Q: Which surface does this minibinder cover on its target, an SCP2 domain-containing protein from Actinomycetota?

Here is the target: MSSATGNAMQTVRLGRMVPDGVSPSIYGLVERGIAREPGLVAVMRGRVVFRFDEDFSPLRIAFRPKSVVVEDGDLRKPDLVIAGRLPDIVHFATVPMLSGRLHGVPDPRAPSGRAALGKLASGRVRMEGDSALARRLLRLLAV

And here is the starting binder: MSRRERRRERRNLKALSKLYLSILENVAKGRLHKAKINFLNTVVDIDAEGEVTQKVKDAVEEYLDELEEELPKYPKLIKILKAIAEGVLGV

Backbone model:
Amino acid sequence: MSSATGNAMQTVRLGRMVPDGVSPSIYGLVERGIAREPGLVAVMRGRVVFRFDEDFSPLRIAFRPKSVVVEDGDLRKPDLVIAGRLPDIVHFATVPMLSGRLHGVPDPRAPSGRAALGKLASGRVRMEGDSALARRLLRLLAV
Amino acid sequence: MSRRERRRERRNLKALSKLYLSILENVAKGRLHKAKINFLNTVVDIDAEGEVTQKVKDAVEEYLDELEEELPKYPKLIKILKAIAEGVLGV
């Protein structure tokens, strides 16, 4: 398969959309993450569902060997569920992160990192499933 | 606010502006509001530290109000953009 020009590494697609869905927003973060760290997305595998406390439609992301598909819609038996209010979930993408093996985990040495960890501890943001995928996903979505 | 925190806020605001342009391109292709793109570029160029941070927050809110007027068929999109701004700006 011929490669695209420049820095195009993984094919990221915005799939099924509902009117006013969240998937274009998350697609934008994934696209940036792939451009920034193509090696990270190349080893990610699994299906993630975001479920929002707001009345927004859930969204799903499928990480495959050669593609990432971001779509509006729920999914049965995902490998990872991330749930909460959209601003709380986005907050995780904005805070400083630890490096190395824990990259993707908010840095508790920063006030904003502690605030993000507090949202997880209190249940405002909930993550269930594959923890390695969760850390990689947060690293991928980082702003 | 520390210098490191100011740099991270500036980076987050630049990321927000680029994300908004990407979202608008994907949802409302061919109907991008060119004058509003100029506003987003201005926000990216502003230093987001201290007094400038509040100025940028006010500008983002004003922009989203104007965008809501121009995209009346997408009421949840405006809510989504407000939620993303809330998350990025640390409200």
């Amino acid at each position: 398969m011929s490669s695209a020009t420049g820095n195009a590494m993984q094919t990221v697609r915005l799939g099924r959309m509902v009117p006013d869905g969240v998937s274009p927003s998350i697609y934008g973060l994934v696209e940036r993450g792939i451009a920034r760290e193509p090696g990270l997305v190349a080893v990610m595998r699994g299906r993630v569902v975001f479920r929002f406390d707001e009345d927004f439609s859930p969204l799903r992301i499928a990480f495959r060997p050669k593609s990432v598909v971001v779509e509006d819609g729920d999914l049965r038996k995902p490998d990872l569920v991330i749930a909460g209010r959209l601003p709380d979930i986005v907050h995780f993408a904005t805070v400083p992160m630890l490096s190395g093996r824990l990259h993707g985990v908010p840095d508790p040495r920063a006030p904003s990192g502690r605030a993000a960890l507090g949202k997880l501890a209190s249940g405002r943001v909930r993550m269930e499933g594959d923890s390695a995928l969760a850390r990689r996903l947060l690293r991928l979505l980082a702003v | 606010m520390s210098r490191r925190e100011r740099r991270r806020e500036r980076r987050n605001l630049k990321a927000l502006s680029k994300l908004y342009l990407s979202i608008l391109e994907n949802v409302a292709k061919g109907r991008l509001h060119k004058a509003k793109i100029n506003f987003l570029n201005t926000v990216v160029d502003i230093d987001a530290e201290g007094e400038v941070t509040q100025k940028v927050k006010d500008a983002v809110e004003e922009y989203l109000d104007e965008l809501e007027e121009e995209l009346p068929k997408y009421p949840k999109l405006i809510k989504i953009l407000k939620a993303i701004a809330e998350g990025v700006l640390g409200v």

A: It covers a largely hydrophobic patch of helices and loops with charged residues at the rim, mainly using its fourth helix. All structures and binding effects described here are computed, not measured. Each step mutates the parent, meaning the best binder so far.

Q: What do p.Glu5Ile and p.Gly87Val do?

A: The modelled interaction gets much weaker. Binder Glu5, in helix 1, has no lasting contact, while Gly87, in helix 4, grazes target Pro87, Val90, His91 and Thr94. The variant has no reliable placement. Valine probably crowds that close approach, though the two mutations are not separated.

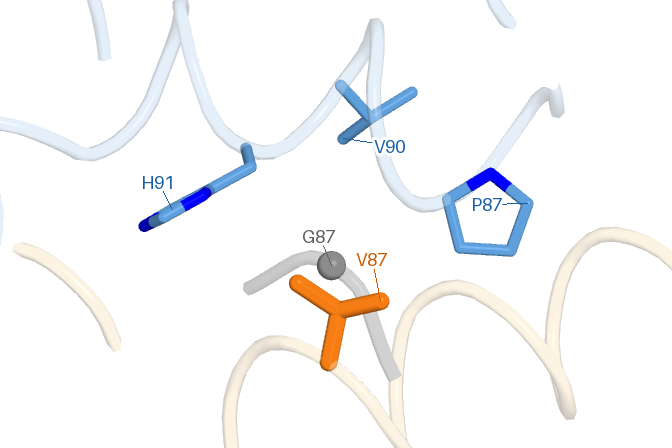
The p.Gly87Val site, with the old residue gray, the new one orange, and target Pro87, Val90 and His91 blue. In every panel, a dashed line is a polar contact in that particular model; the text counts only contacts that most of the models share.

Q: And p.Glu86Gln?

A: Binding is far less likely, by the model. Binder Glu86, in helix 4, forms a salt bridge with target Arg85 and rests against target Pro87. Glutamine keeps the shape, yet no convincing complex forms, suggesting that the negative charge matters.

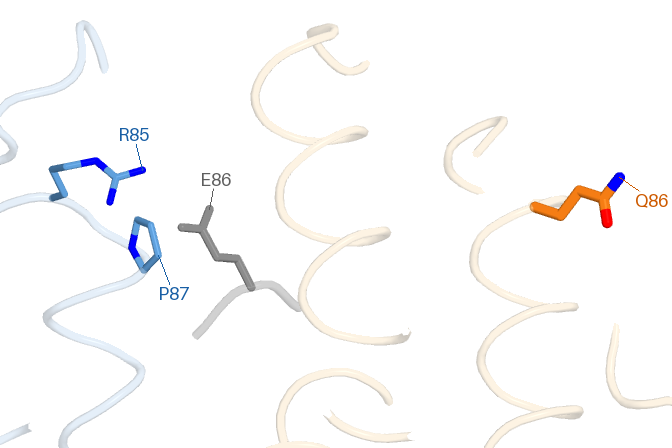
The p.Glu86Gln variant overlaid on the parent's pose, beside target Arg85 and Pro87.

Q: How about p.Leu19Val with p.Gly87Ser?

A: Predicted binding falls sharply, and the docking becomes uncertain. Binder Leu19, in helix 1, has no regular target partner, but may support the fold. Even serine may be too large or polar for the glycine's spot by target Val90. Either mutation could be responsible.

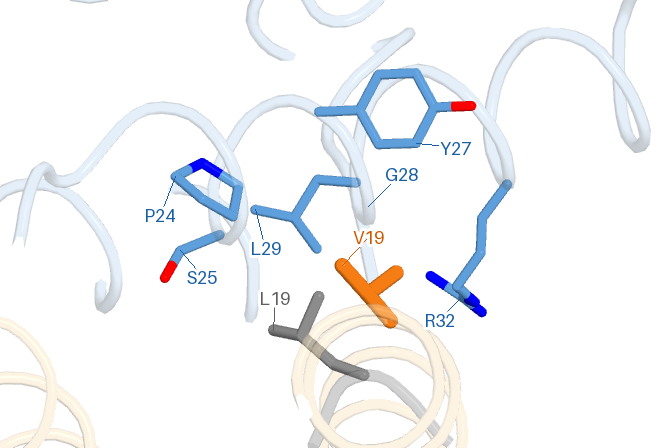
The p.Leu19Val site overlaid on the parent's pose, with target Pro24, Ser25, Leu29 and Arg32.

Q: What follows from p.Tyr74Asn and p.Gly87Leu?

A: A much weaker modelled interaction, with no dependable pose. In the parent, the loop residue Tyr74 leans on target Asp20. Asparagine offers less surface there, and leucine adds bulk facing target Pro87 and Val90. Crowding fits all three glycine replacements, although each comes with another mutation.

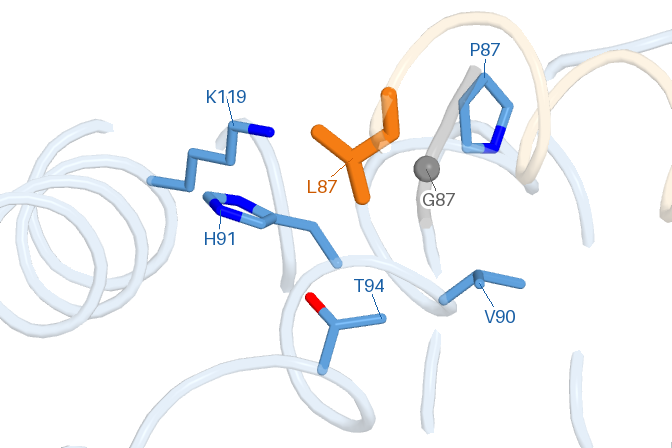
The p.Gly87Leu site overlaid on the parent's pose, near target Pro87, Val90, His91 and Thr94.

Q: What happens with p.Leu19Tyr and p.Ile23Val?

A: The design is less likely to bind, by the model. Neither helix 1 residue consistently touches the target in the parent, so contacts do not explain why the variant lacks a clear pose. Altered packing inside the binder is one possibility.

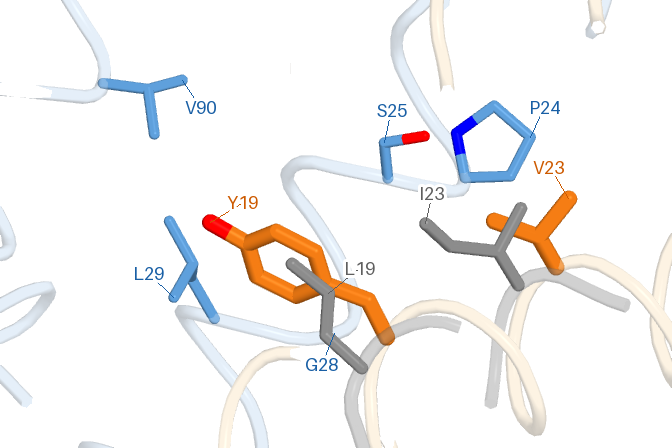
The p.Leu19Tyr and p.Ile23Val sites, with target Pro24, Ser25, Gly28, Leu29 and Val90.

Q: And p.Ile84Ala on its own?

A: It greatly weakens the modelled interaction. Binder Ile84, in helix 4, lies against target Leu86 and Val90. With alanine, the binder finds no convincing position, probably because a methyl group leaves too much of this hydrophobic patch unfilled.

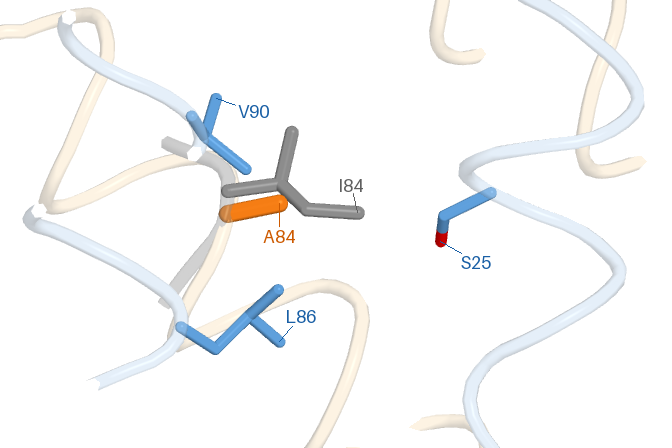
The p.Ile84Ala site, facing target Ser25, Leu86 and Val90.

Q: How do p.Lys76Asn and p.Ile80Phe fare?

A: The model makes binding far less likely. In the parent's helix 4, Lys76 hydrogen-bonds to target Asp20 and the backbone of target Asp55, while Ile80 nestles among target Gly21, Val22, Phe56 and Leu86. The variant cannot be placed reliably. Asparagine may lack the reach, or phenylalanine may overfill the hollow.

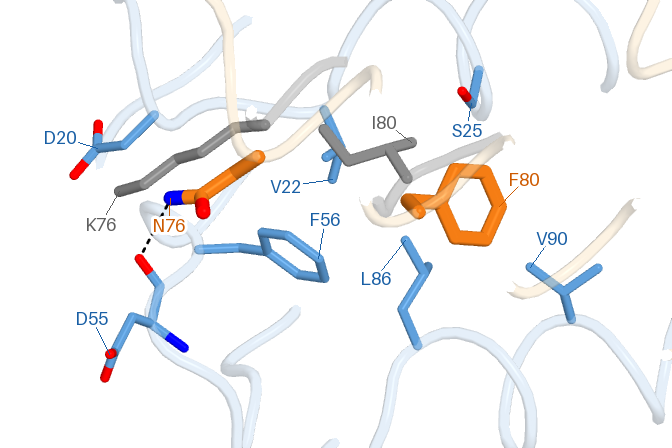
The p.Lys76Asn and p.Ile80Phe sites, with target Asp20, Val22, Asp55, Phe56 and Leu86.

Q: What about p.Lys76Leu with p.Val88Leu?

A: The predicted interaction is much weaker, so the starting design remains the parent. Leucine lacks the amine that binder Lys76 offers near target Asp20 and Asp55, and it is bulkier than binder Val88, which meets target Thr94. Either change could account for the unresolved docking.

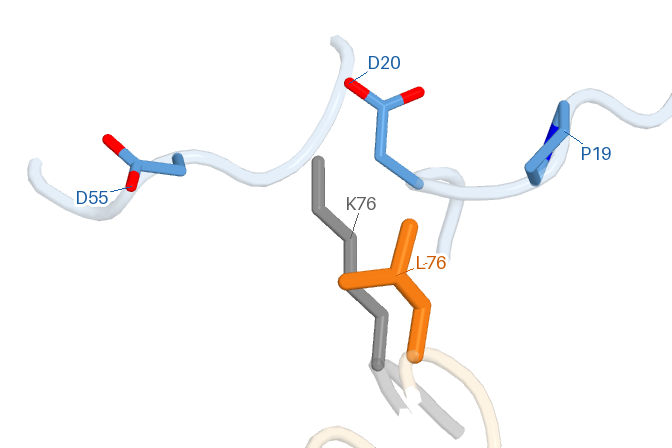
The p.Lys76Leu site, beside target Pro19, Asp20 and Asp55.

Q: What does p.Leu21Glu do?

A: The modelled interaction gets much stronger, and this variant becomes the parent. Neither leucine nor glutamate at this helix 1 position holds a target contact, but the binder shifts. Its His33, in helix 2, now meets target Leu14, Met17 and Pro24. Meanwhile, target Asp20 loses its packing with binder Tyr74 and its backbone hydrogen bonds with binder Lys76 and Leu77. The benefit seems indirect, perhaps arising from how the helices settle together.

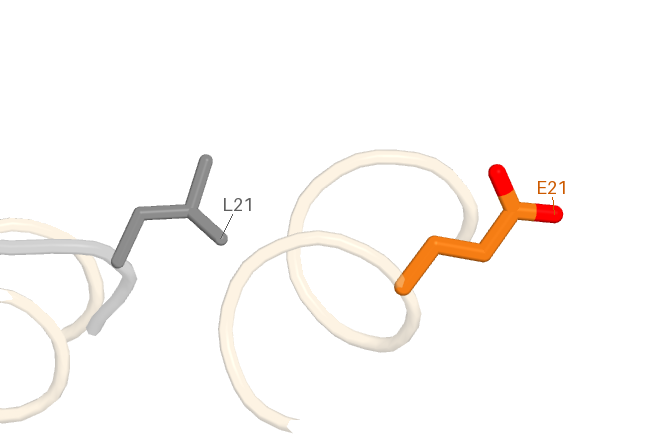
The p.Leu21Glu site, with the earlier binder overlaid on the new pose.

Q: On that parent, what do p.Lys36Ala and p.Asp45Phe do?

A: They weaken predicted binding. In helix 2, binder Lys36 hydrogen-bonds to the backbone of target Pro19 and Gly21, lies against target Pro24 and has a backbone hydrogen bond with target Ser25. Alanine merely brushes that serine. Binder Asp45 forms a salt bridge with target Arg32, whereas phenylalanine finds no lasting partner. Both losses may contribute.

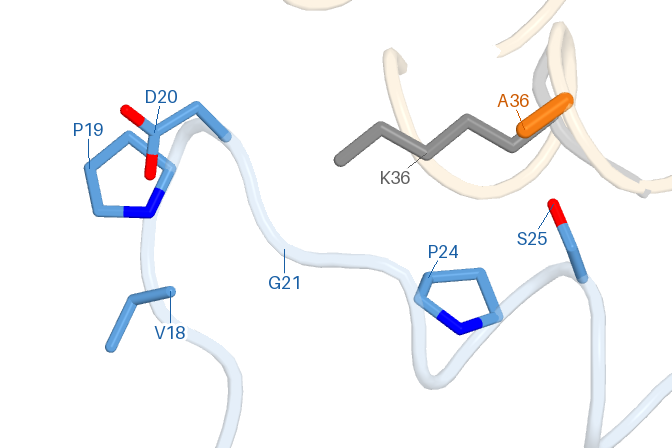
The p.Lys36Ala site, with target Pro19, Gly21, Pro24 and Ser25.

Q: And p.Thr53Ser?

A: The modelled interaction is essentially unchanged, and the parent stays. Neither residue in this binder loop engages the target, so the lost methyl group appears unimportant.

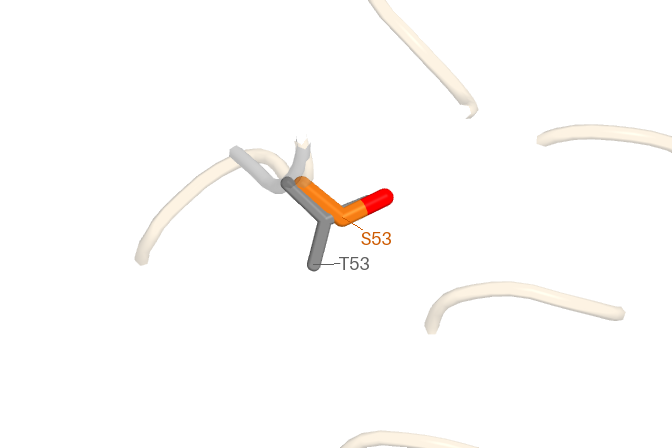
The p.Thr53Ser site, with no target residue close enough to show.

Q: What comes of p.Lys79Glu and p.Ile84His?

A: The design is more likely to bind, by the model, and both mutations carry forward. Binder residue 79 rests on target Phe56 as either lysine or glutamate. Binder Ile84 only skims target Ser25 and Val90 in the shifted pose, whereas histidine hydrogen-bonds to Ser25 and fits against both it and target Leu86.

Elsewhere, binder Asn41 gains contact with target Arg32 and binder Ile80 with target Leu86, while binder Lys36 loses its backbone bond to target Ser25. Histidine's mix of bulk and polarity plausibly suits this spot, but the step does not isolate it.

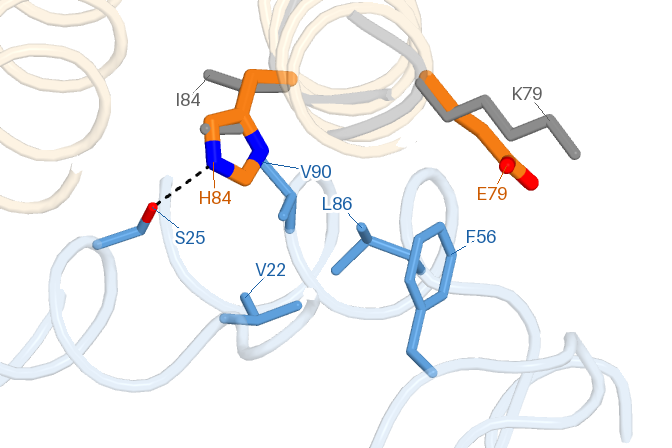
The p.Lys79Glu and p.Ile84His sites, with target Val22, Ser25, Phe56, Leu86 and Val90.

Q: How does p.Glu86Pro compare with this parent?

A: Its modelled interaction is far weaker, and no trustworthy pose emerges. Proline removes the charge that pairs with target Arg85 and may also distort helix 4 beside target Pro87. Charge loss is the explanation it shares with glutamine.

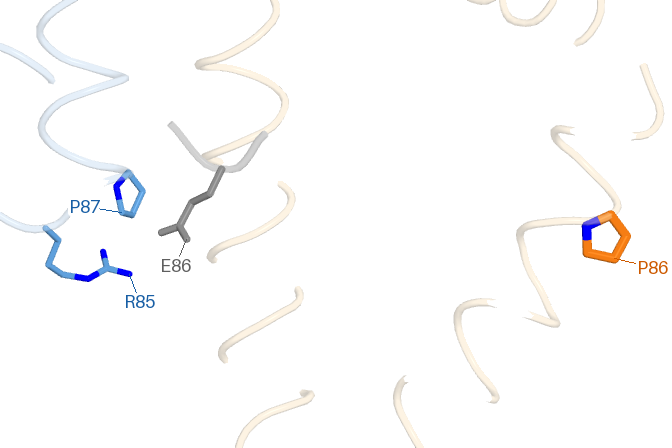
The p.Glu86Pro variant overlaid on the parent's pose, beside target Arg85 and Pro87.

Q: What about p.Lys36His and p.Val44Leu?

A: Binding becomes much less likely, by the model, with the binder's position left uncertain. Histidine probably cannot match lysine's reach to the backbone of target Pro19 and Gly21. Binder Val44, in helix 2, sits against target Thr94 and Val143, where leucine may fit poorly.

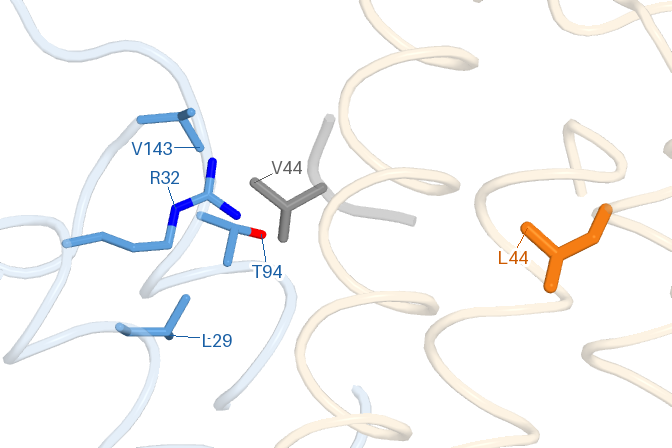
The p.Val44Leu site overlaid on the parent's pose, with target Leu29, Arg32, Thr94 and Val143.

Q: And p.Ala83Gly?

A: Predicted binding stays about level, so the mutation is not kept. The binder's alanine, in helix 4, presses on target Leu86 and Pro87, which glycine hardly reaches. Binder Lys76 gains a salt bridge with target Asp55, possibly offsetting the loss.

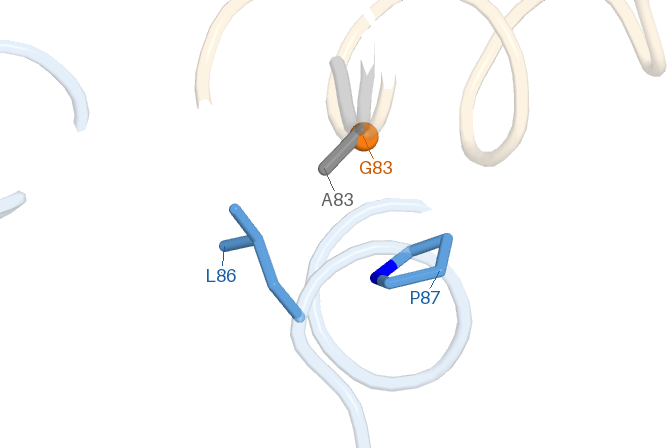
The p.Ala83Gly site, facing target Leu86 and Pro87.

Q: What is the effect of p.Thr42Val with p.Asp58Asn?

A: The modelled interaction hardly changes, and the parent stands. These binder positions, in helices 2 and 3, have no persistent target contact before or after. Binder Asn41 loses its hydrogen bonds and packing with target Arg32, which suggests that those contribute little.

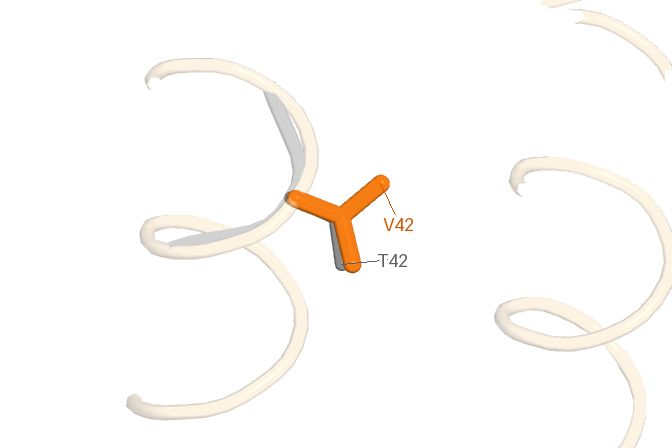
The p.Thr42Val site, with no target residue close enough to show.

Q: How about p.Asp45Asn and p.Glu79Ile?

A: The design is about as likely to bind, by the model, and neither is retained. Binder residue 45 trades its salt bridge with target Arg32 for a hydrogen bond, and binder Asn41 again lets go of that arginine. Binder Ile79 touches target Phe56 more lightly than glutamate does. Neither negative charge appears essential.

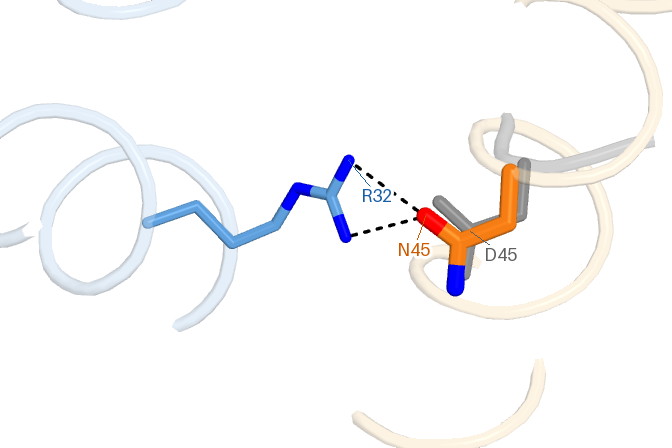
The p.Asp45Asn site, beside target Arg32.

Q: And p.Lys36Gly with p.Val44Ile?

A: The modelled interaction gets weaker, so the parent is kept. Glycine loses the hydrogen bonds to target Pro19 and Gly21, making only glancing contact with target Ser25, and may loosen helix 2. Isoleucine keeps valine's partners and adds target Arg32. Binder His33 parts from target Leu14 and binder Ile37 from target Tyr27, while binder Asn41 loses its backbone bond to target Arg32. The missing lysine is the likelier cause, though it is never mutated alone.

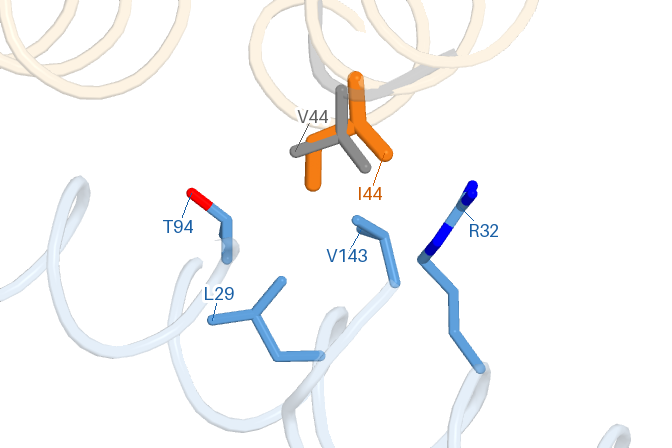
The p.Val44Ile site, with target Leu29, Arg32, Thr94 and Val143.

Q: Which design comes out best overall?

A: The one carrying p.Leu21Glu, p.Lys79Glu and p.Ile84His. Its modelled interaction is much stronger than the starting design's, and its interface is predicted with confidence.

Its sequence is: MSRRERRRERRNLKALSKLYESILENVAKGRLHKAKINFLNTVVDIDAEGEVTQKVKDAVEEYLDELEEELPKYPKLIEILKAHAEGVLGV

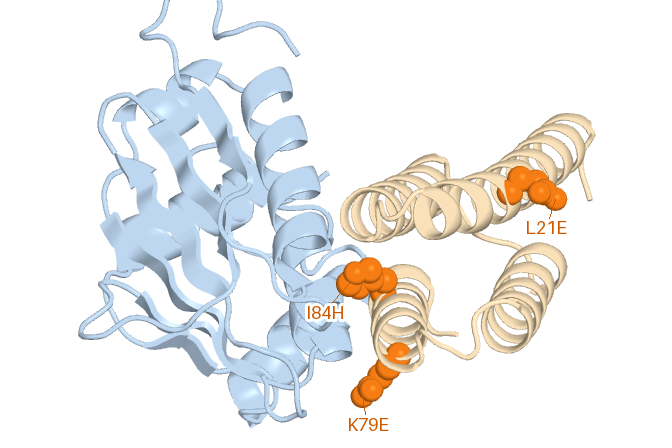
The final complex, with the target pale blue, the binder pale orange and the mutated side chains as orange spheres.

Q: So what does this target want from a binder?

A: The predictions favor a hydrophobic center with polar edges, supplied by binder helices 2 and 4 and helped indirectly by binder Glu21.

On helix 4, they favor Ile80 against target Val22, Phe56 and Leu86, a sizeable hydrogen-bonding His84 by target Ser25, and a negative Glu86 opposite target Arg85. Binder positions 79 and 83 tolerate some change.

On helix 2, they favor a long donor, Lys36, reaching the target's loop backbone, a compact Val44 against target Thr94 and Val143, and aspartate or asparagine at 45 for target Arg32. Binder His33, Ile37, Leu40 and Ala48 add packing, though no step mutates them.

The predictions argue against removing the charge at binder position 86 or shrinking 84 to alanine. Less certainly, because the mutations come in pairs, they also discourage enlarging binder Gly87 or Ile80 and replacing binder Leu19, Lys36 or Lys76.